# A minibinder against a bacterial CarD family regulator

The binder covers a mostly helical surface of a bacterial CarD family transcriptional regulator, where aromatic side chains lie among polar and basic ones. All structures and binding effects here come from computation, with nothing measured.

Target: MYDVGDKVVYPHHGAGTVVKKEKREVLGEQREYLTIKILHNDMTVQVPSENADKVGLRRVIGEKEIGGVLTALTGVSTEMPKNWNRRFKHNRDKMKTGDILELAEVVRNLALRDREKGLSTGEKQMFVKAKKILASELMYAKDMDEETCADWLEEVLASDSPPKKKPAAKKKAAAAATA

Starting binder, 65 residues: GEEEEERLEAMKEEFREIMEDIREDYGDRAYRRFLRRFLRDLKRNGGDFEAAFKAFVNRVMEELQ

Co-folded model of the target and the binder:
Amino acid sequence: MYDVGDKVVYPHHGAGTVVKKEKREVLGEQREYLTIKILHNDMTVQVPSENADKVGLRRVIGEKEIGGVLTALTGVSTEMPKNWNRRFKHNRDKMKTGDILELAEVVRNLALRDREKGLSTGEKQMFVKAKKILASELMYAKDMDEETCADWLEEVLASDSPPKKKPAAKKKAAAAATA
Amino acid sequence: GEEEEERLEAMKEEFREIMEDIREDYGDRAYRRFLRRFLRDLKRNGGDFEAAFKAFVNRVMEELQ
């Protein structure tokens, strides 16, 4: 069950906020609809509440899940197919799951491949999209703006091990000190 | 230059490989649908192959179930 103000992830589009919850009459029945504003592109999506789980809608991860994401982003690469076509499909299938750990694995594997061998144009496009989707969720999960999150992600990807100590999660009140 | 021509040819080869993968896994109707959309994008953007190719890759990631 979702409420206005909830931070959510919509598959293929990334993180957003529930901005409206309203009842509508459709075919003689009252149905509850969620309106979600997607963070990175100003798109809005309307989903019947009863279909939310079926379309893969989920809440943005909490603090306890961030450690696992950091481990995935700083670990050794996992095995990818050597053939370009199978590798592209392999990564696409992982991105389709909507699972942030699968997405983090794709991002890490492509970052390491780019460092070692370089990426094809199609691989670069996938890498850019995967990073955008991941960053959009982390912006909400860590309460960071887009620039700070992008810088943080690049520093994490340059690392070969998780940070030894997690930074404390920053609240929006701390961001007010940047004036 | 010669580097730009090589990069463009690599993109064209990549496009062909993805399109063959679409045909093999999803059939001729999907192949034609993606090809038609790619050609439409290419025409609309004045023949910019790289821009059309990037849009195509995004559609492959988003639409192939």

Binder helix 1 runs past the target's W84 and K89, while helix 3 lies against T121, G122, Q125 and K129. Residues numbered above 65 belong to the target, as does H12; all others are the binder's. Each design is built on the incumbent, the best so far, and compared with it.

## The W84 and Q125 patches

The first design combines E17D and K54E, and the predicted verdict is destabilizing for binding. In the incumbent, E17 rests on W84 and K54 on Q125. Shortening one and reversing the other's charge leaves no reliable binding pose, and either substitution could be responsible.

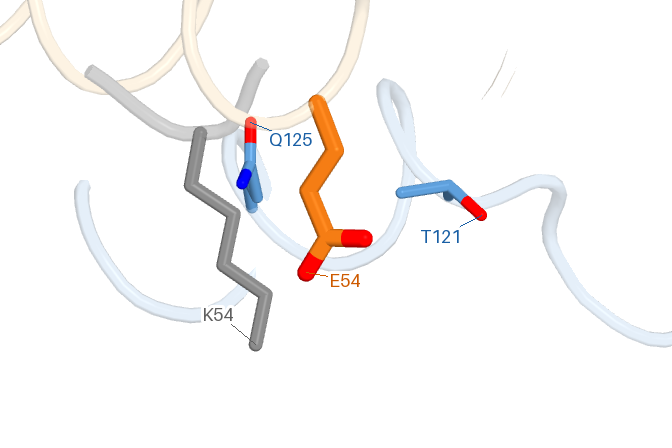
K54E near target T121 and Q125, with the old side chain gray, the new one orange and target residues blue. Only one of the repeated predictions is pictured each time, with dashes for its possible hydrogen bonds; the description keeps to bonds found in a majority of the models.

Modelling places E14Q below the incumbent. In helix 1, E14 lies against W84 and hydrogen bonds to W84, S120 and the G122 backbone. Glutamine has similar reach, yet the complex becomes uncertain, suggesting that the charged carboxylate matters.

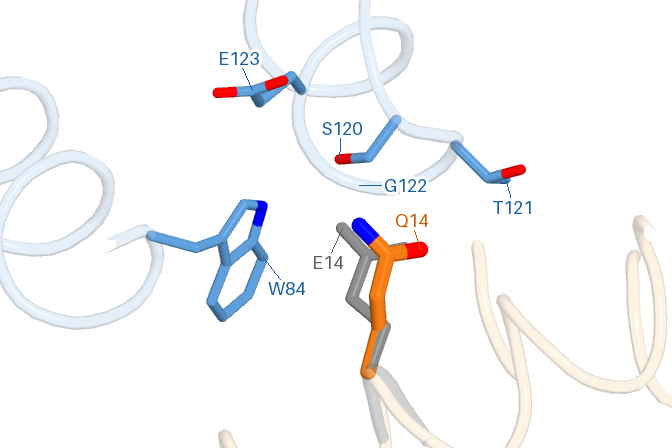
E14Q, overlaid on the earlier pose, by target W84 and S120–E123.

With E14Y, the binder is expected to bind less strongly. A tyrosine ring could in principle stack on W84, but no dependable pose emerges. It probably cannot reproduce glutamate's compact set of hydrogen bonds.

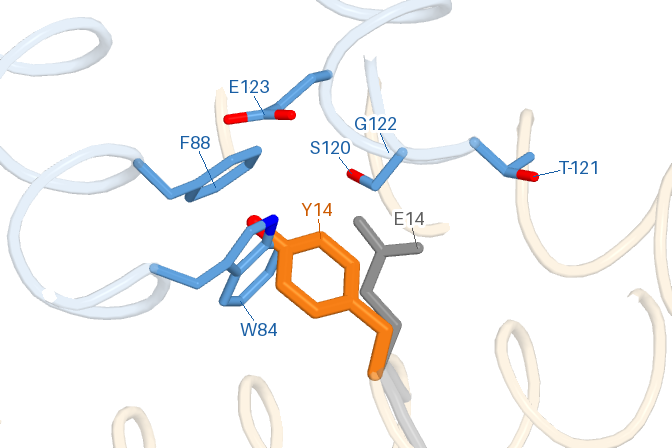
E14Y, overlaid on the earlier pose, by target W84, F88 and S120–E123.

For E14P, the computed effect is destabilizing, and the binder's placement is unresolved. Proline removes the carboxylate and may also distort helix 1.

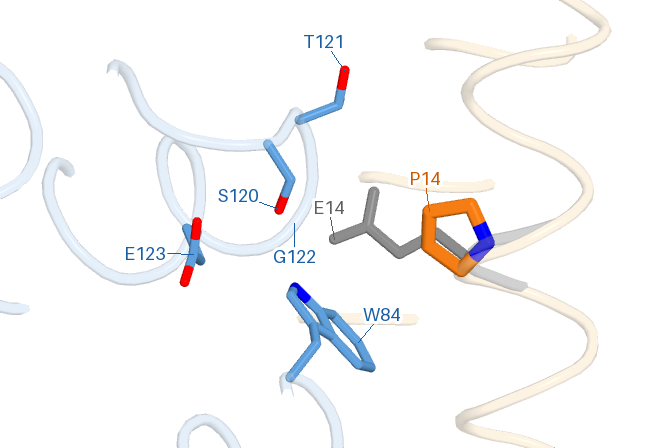
E14P, overlaid on the earlier pose, by target W84 and S120–E123.

## The C-terminus and position 14

Q65D is modelled as about level with the incumbent. The terminal residue trades a backbone hydrogen bond to K96 for a salt bridge with it, and the L64 backbone gains a hydrogen bond to R92. An acid suits this basic patch but brings no clear advantage, so Q65 stays.

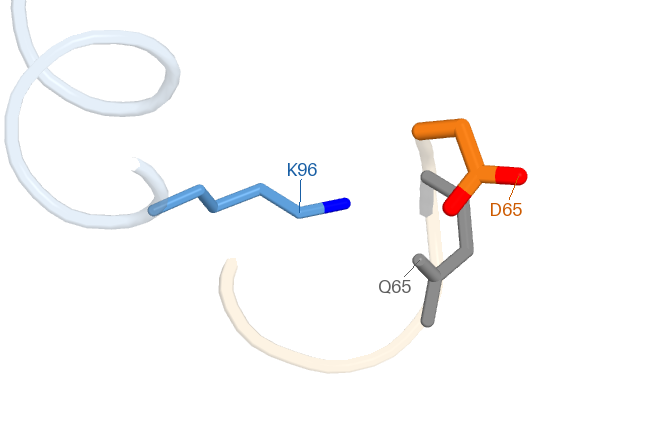
Q65D beside target K96.

If the binder carries E14I, predicted binding is weaker. Isoleucine offers W84 a hydrophobic surface, but its side chain cannot hydrogen bond to S120 or G122. No firm pose results, again pointing to a need for polar contacts.

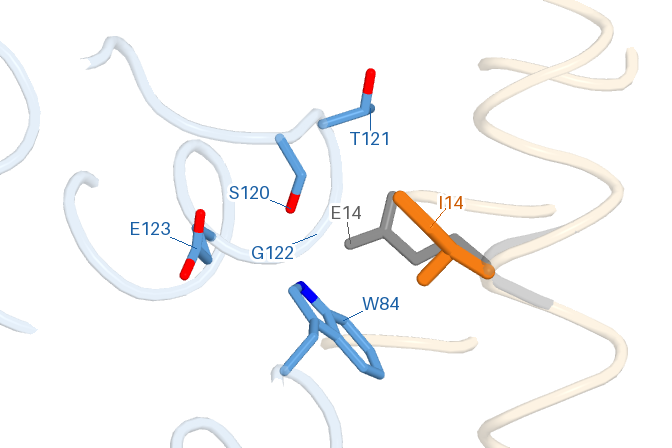
E14I, overlaid on the earlier pose, by target W84 and S120–E123.

## Along helices 1 and 3

K54E with N58D is predicted to destabilize binding. Both original residues lie against Q125, and N58 also hydrogen bonds to it. With two acids there, the binder finds no convincing placement. K54E now appears in two weaker designs, though never alone.

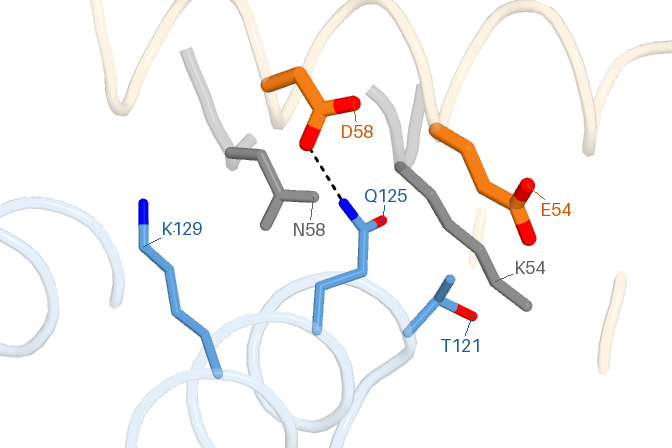
K54E and N58D near target T121, Q125 and K129.

The pair E14D and E17M ranks below the incumbent in the model, with no settled pose. Both original glutamates touch W84. Aspartate keeps the charge at 14 but may fall short of S120 and G122, although methionine at 17 could also contribute.

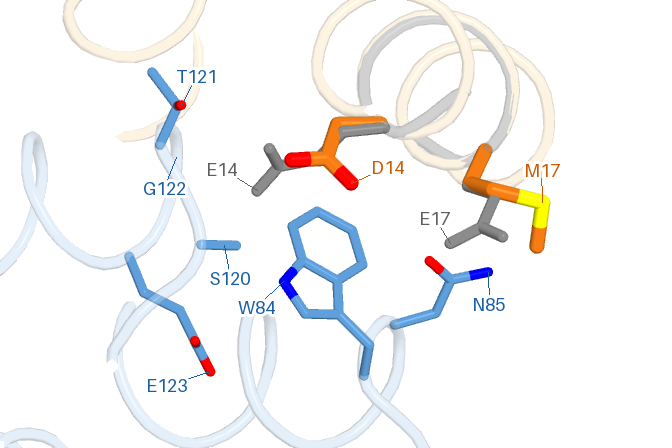
E14D and E17M, overlaid on the earlier pose, near target W84, N85 and S120–E123.

Given L64F, the binder is expected to hold the target less tightly. L64, in the C-terminal tail, only grazes R92 and K96. The bulkier ring leaves the pose uncertain, which those faint contacts do not explain.

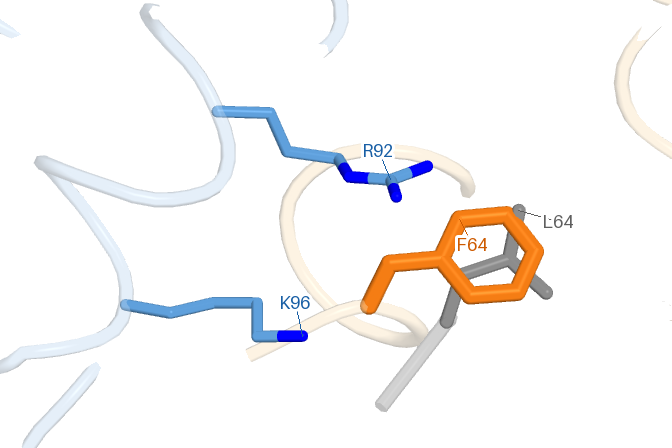
L64F, overlaid on the earlier pose, by target R92 and K96.

Y26Q with F53L receives a destabilizing prediction and no reliable pose. Y26 in helix 1 just brushes R92, whereas F53 in helix 3 covers T121 and G122. A flat ring plausibly fits against the exposed backbone of a glycine better than leucine does, but two aromatics are lost together.

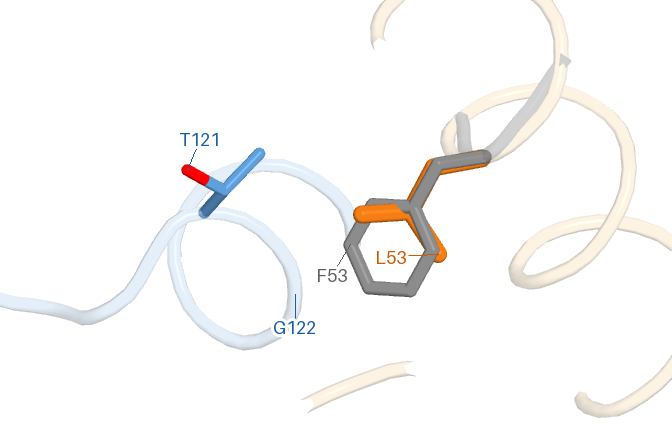
F53L, overlaid on the earlier pose, by target T121 and G122.

## Around F88

Computation puts V60Q roughly even with the incumbent. In helix 3, valine hardly reaches R92; the longer glutamine lies against F88, and its backbone hydrogen bonds to R92. Elsewhere, E14 gains contacts with S120 and the T121 backbone, and D21 meets N83. However, E14 packing on W84, E62 packing on K129 and the D25–K89 salt bridge disappear. Gains and losses seem to cancel, and V60 stays.

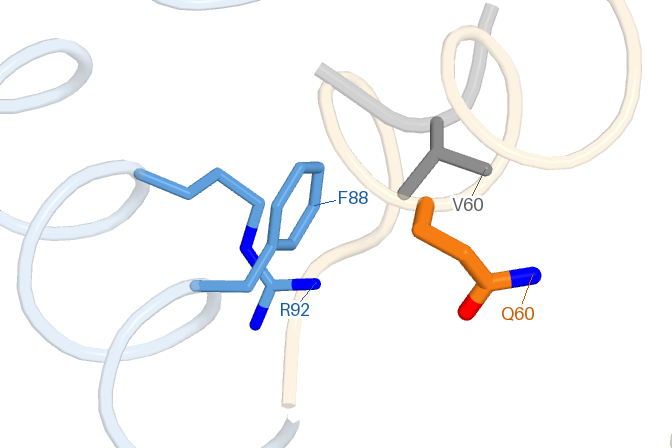
V60Q beside target F88 and R92.

With I18Q and V60T, binding is predicted to weaken, and the pose is unresolved. I18 gives W84 a hydrophobic partner, while V60 has little target contact. Since position 60 tolerates glutamine, polarity at 18 is the likelier cause, although threonine's modest helix propensity may contribute.

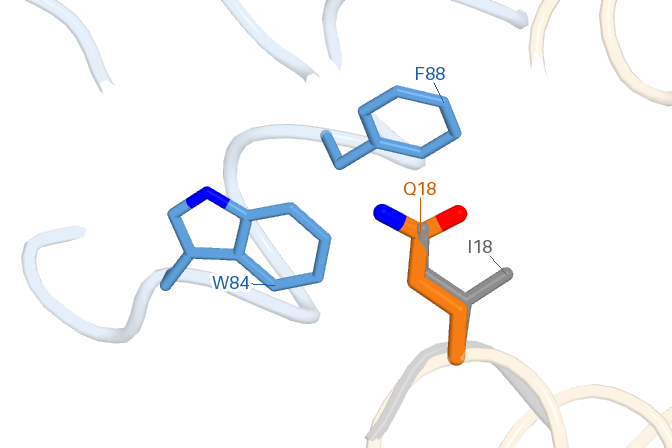
I18Q, overlaid on the earlier pose, by target W84 and F88.

## N85 and the basic edge

For D21Q with E62D, the computed verdict is stabilizing. D21 in helix 1 has no consistent target contact, but Q21 lies against N85 and hydrogen bonds to its backbone, probably helped by its length and amide donor. In helix 3, D62 keeps the K129 salt bridge while giving up glutamate's packing. The V60 and L64 backbones also gain hydrogen bonds to R92. Neither substitution is tested alone, and both enter the incumbent.

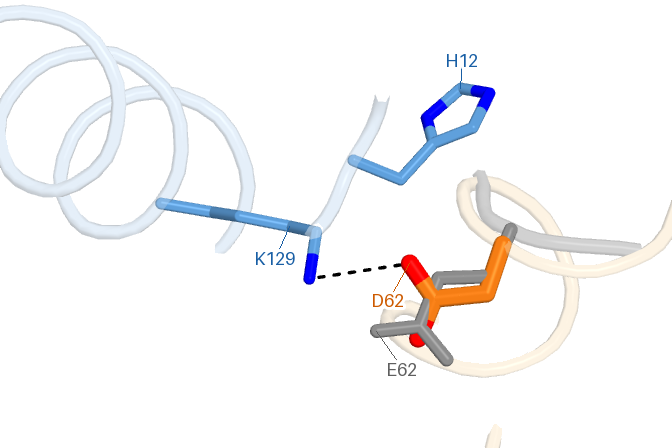
E62D near target H12 and K129.

F53L with D62N falls below this new incumbent in the model, without a dependable pose. It removes both the ring over T121 and G122 and the charge paired with K129. F53L again accompanies a loss, but the missing salt bridge is also a plausible cause.

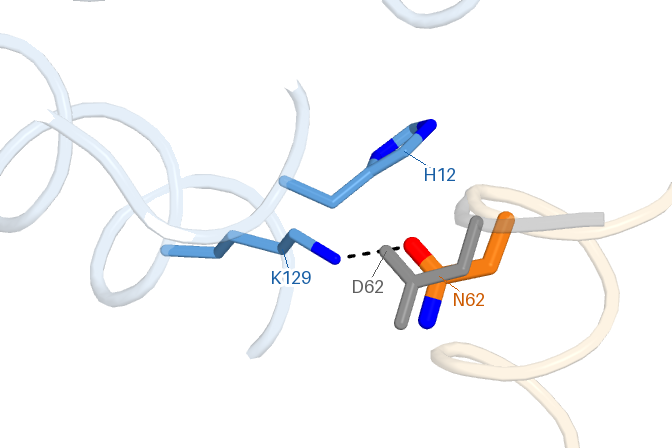
D62N near target H12 and K129.

If D25E and Q65P are introduced, the binder is expected to bind more strongly. E25 in helix 1 keeps the K89 salt bridge, though it sits near the like-charged D93. P65 preserves the backbone hydrogen bond to K96. These contacts do not explain the gain; glutamate's better helix propensity or a stiffer tail might. Both substitutions are carried forward.

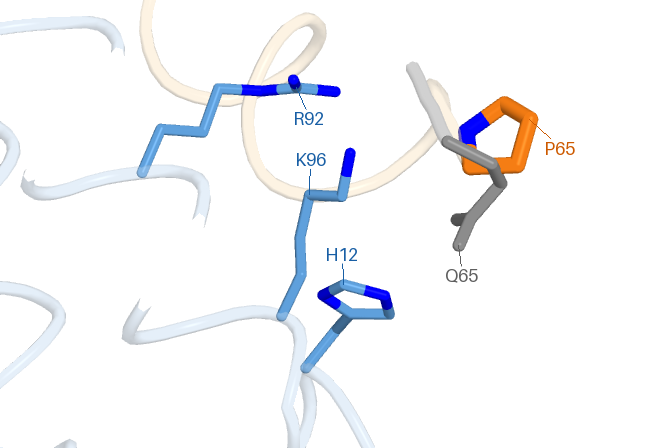
Q65P near target H12, R92 and K96.

M61L is predicted to stabilize binding. In helix 3, M61 packs against M126 and K129, and its backbone hydrogen bonds to target H12. Leucine loses that bond, keeps both packing partners and adds R92, perhaps because its branched shape fits better among these long side chains. E25 gains a salt bridge with R92, while the E14–W84 and V60–R92 hydrogen bonds are lost. This design becomes the incumbent.

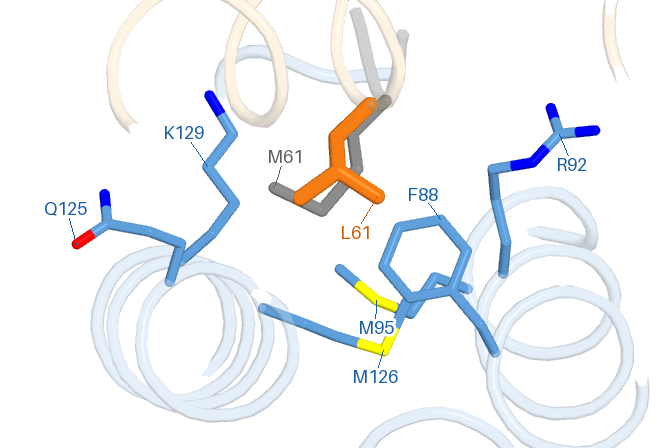
M61L among target F88, R92, M95, Q125, M126 and K129.

## The resulting complex

The best design overall carries D21Q, D25E, M61L, E62D and Q65P. It is predicted to bind far better than the starting binder, with a confidently modelled interface.

Final binder: GEEEEERLEAMKEEFREIMEQIREEYGDRAYRRFLRRFLRDLKRNGGDFEAAFKAFVNRVLDELP

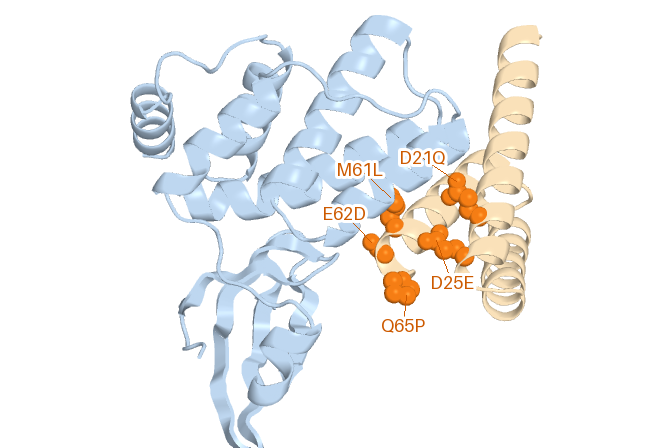
The final complex, with the target pale blue, the binder pale orange and side chains that differ from the start as orange spheres.

## What the target wants

On helix 1, the predictions favor glutamate at 14, hydrogen bonding to S120 and the G122 backbone; every replacement tried fares worse. Nearby, M11 covers T121, E17 touches W84 and N85, and hydrophobic I18 meets W84 and F88. The favored design also has an amide at 21 for the N85 backbone, an acid at 25 for K89 and R92, and Y26 hydrogen bonding to R92 and K96.

On helix 3, they favor leucine over methionine at 61, against R92, M126 and K129. The supporting contacts are an aromatic at 53 over T121 and G122, K54 along T121 and Q125, a small hydrophobe at 57 against F88 and Q125, and an acid at 62 for K129. Position 65 is permissive and can hold K96 through its backbone.

The predictions argue against replacing E14 or putting phenylalanine at 64. On weaker evidence from paired substitutions, they also disfavor acids facing Q125, a polar residue at 18, loss of the ring at 53 and loss of the charge at 62.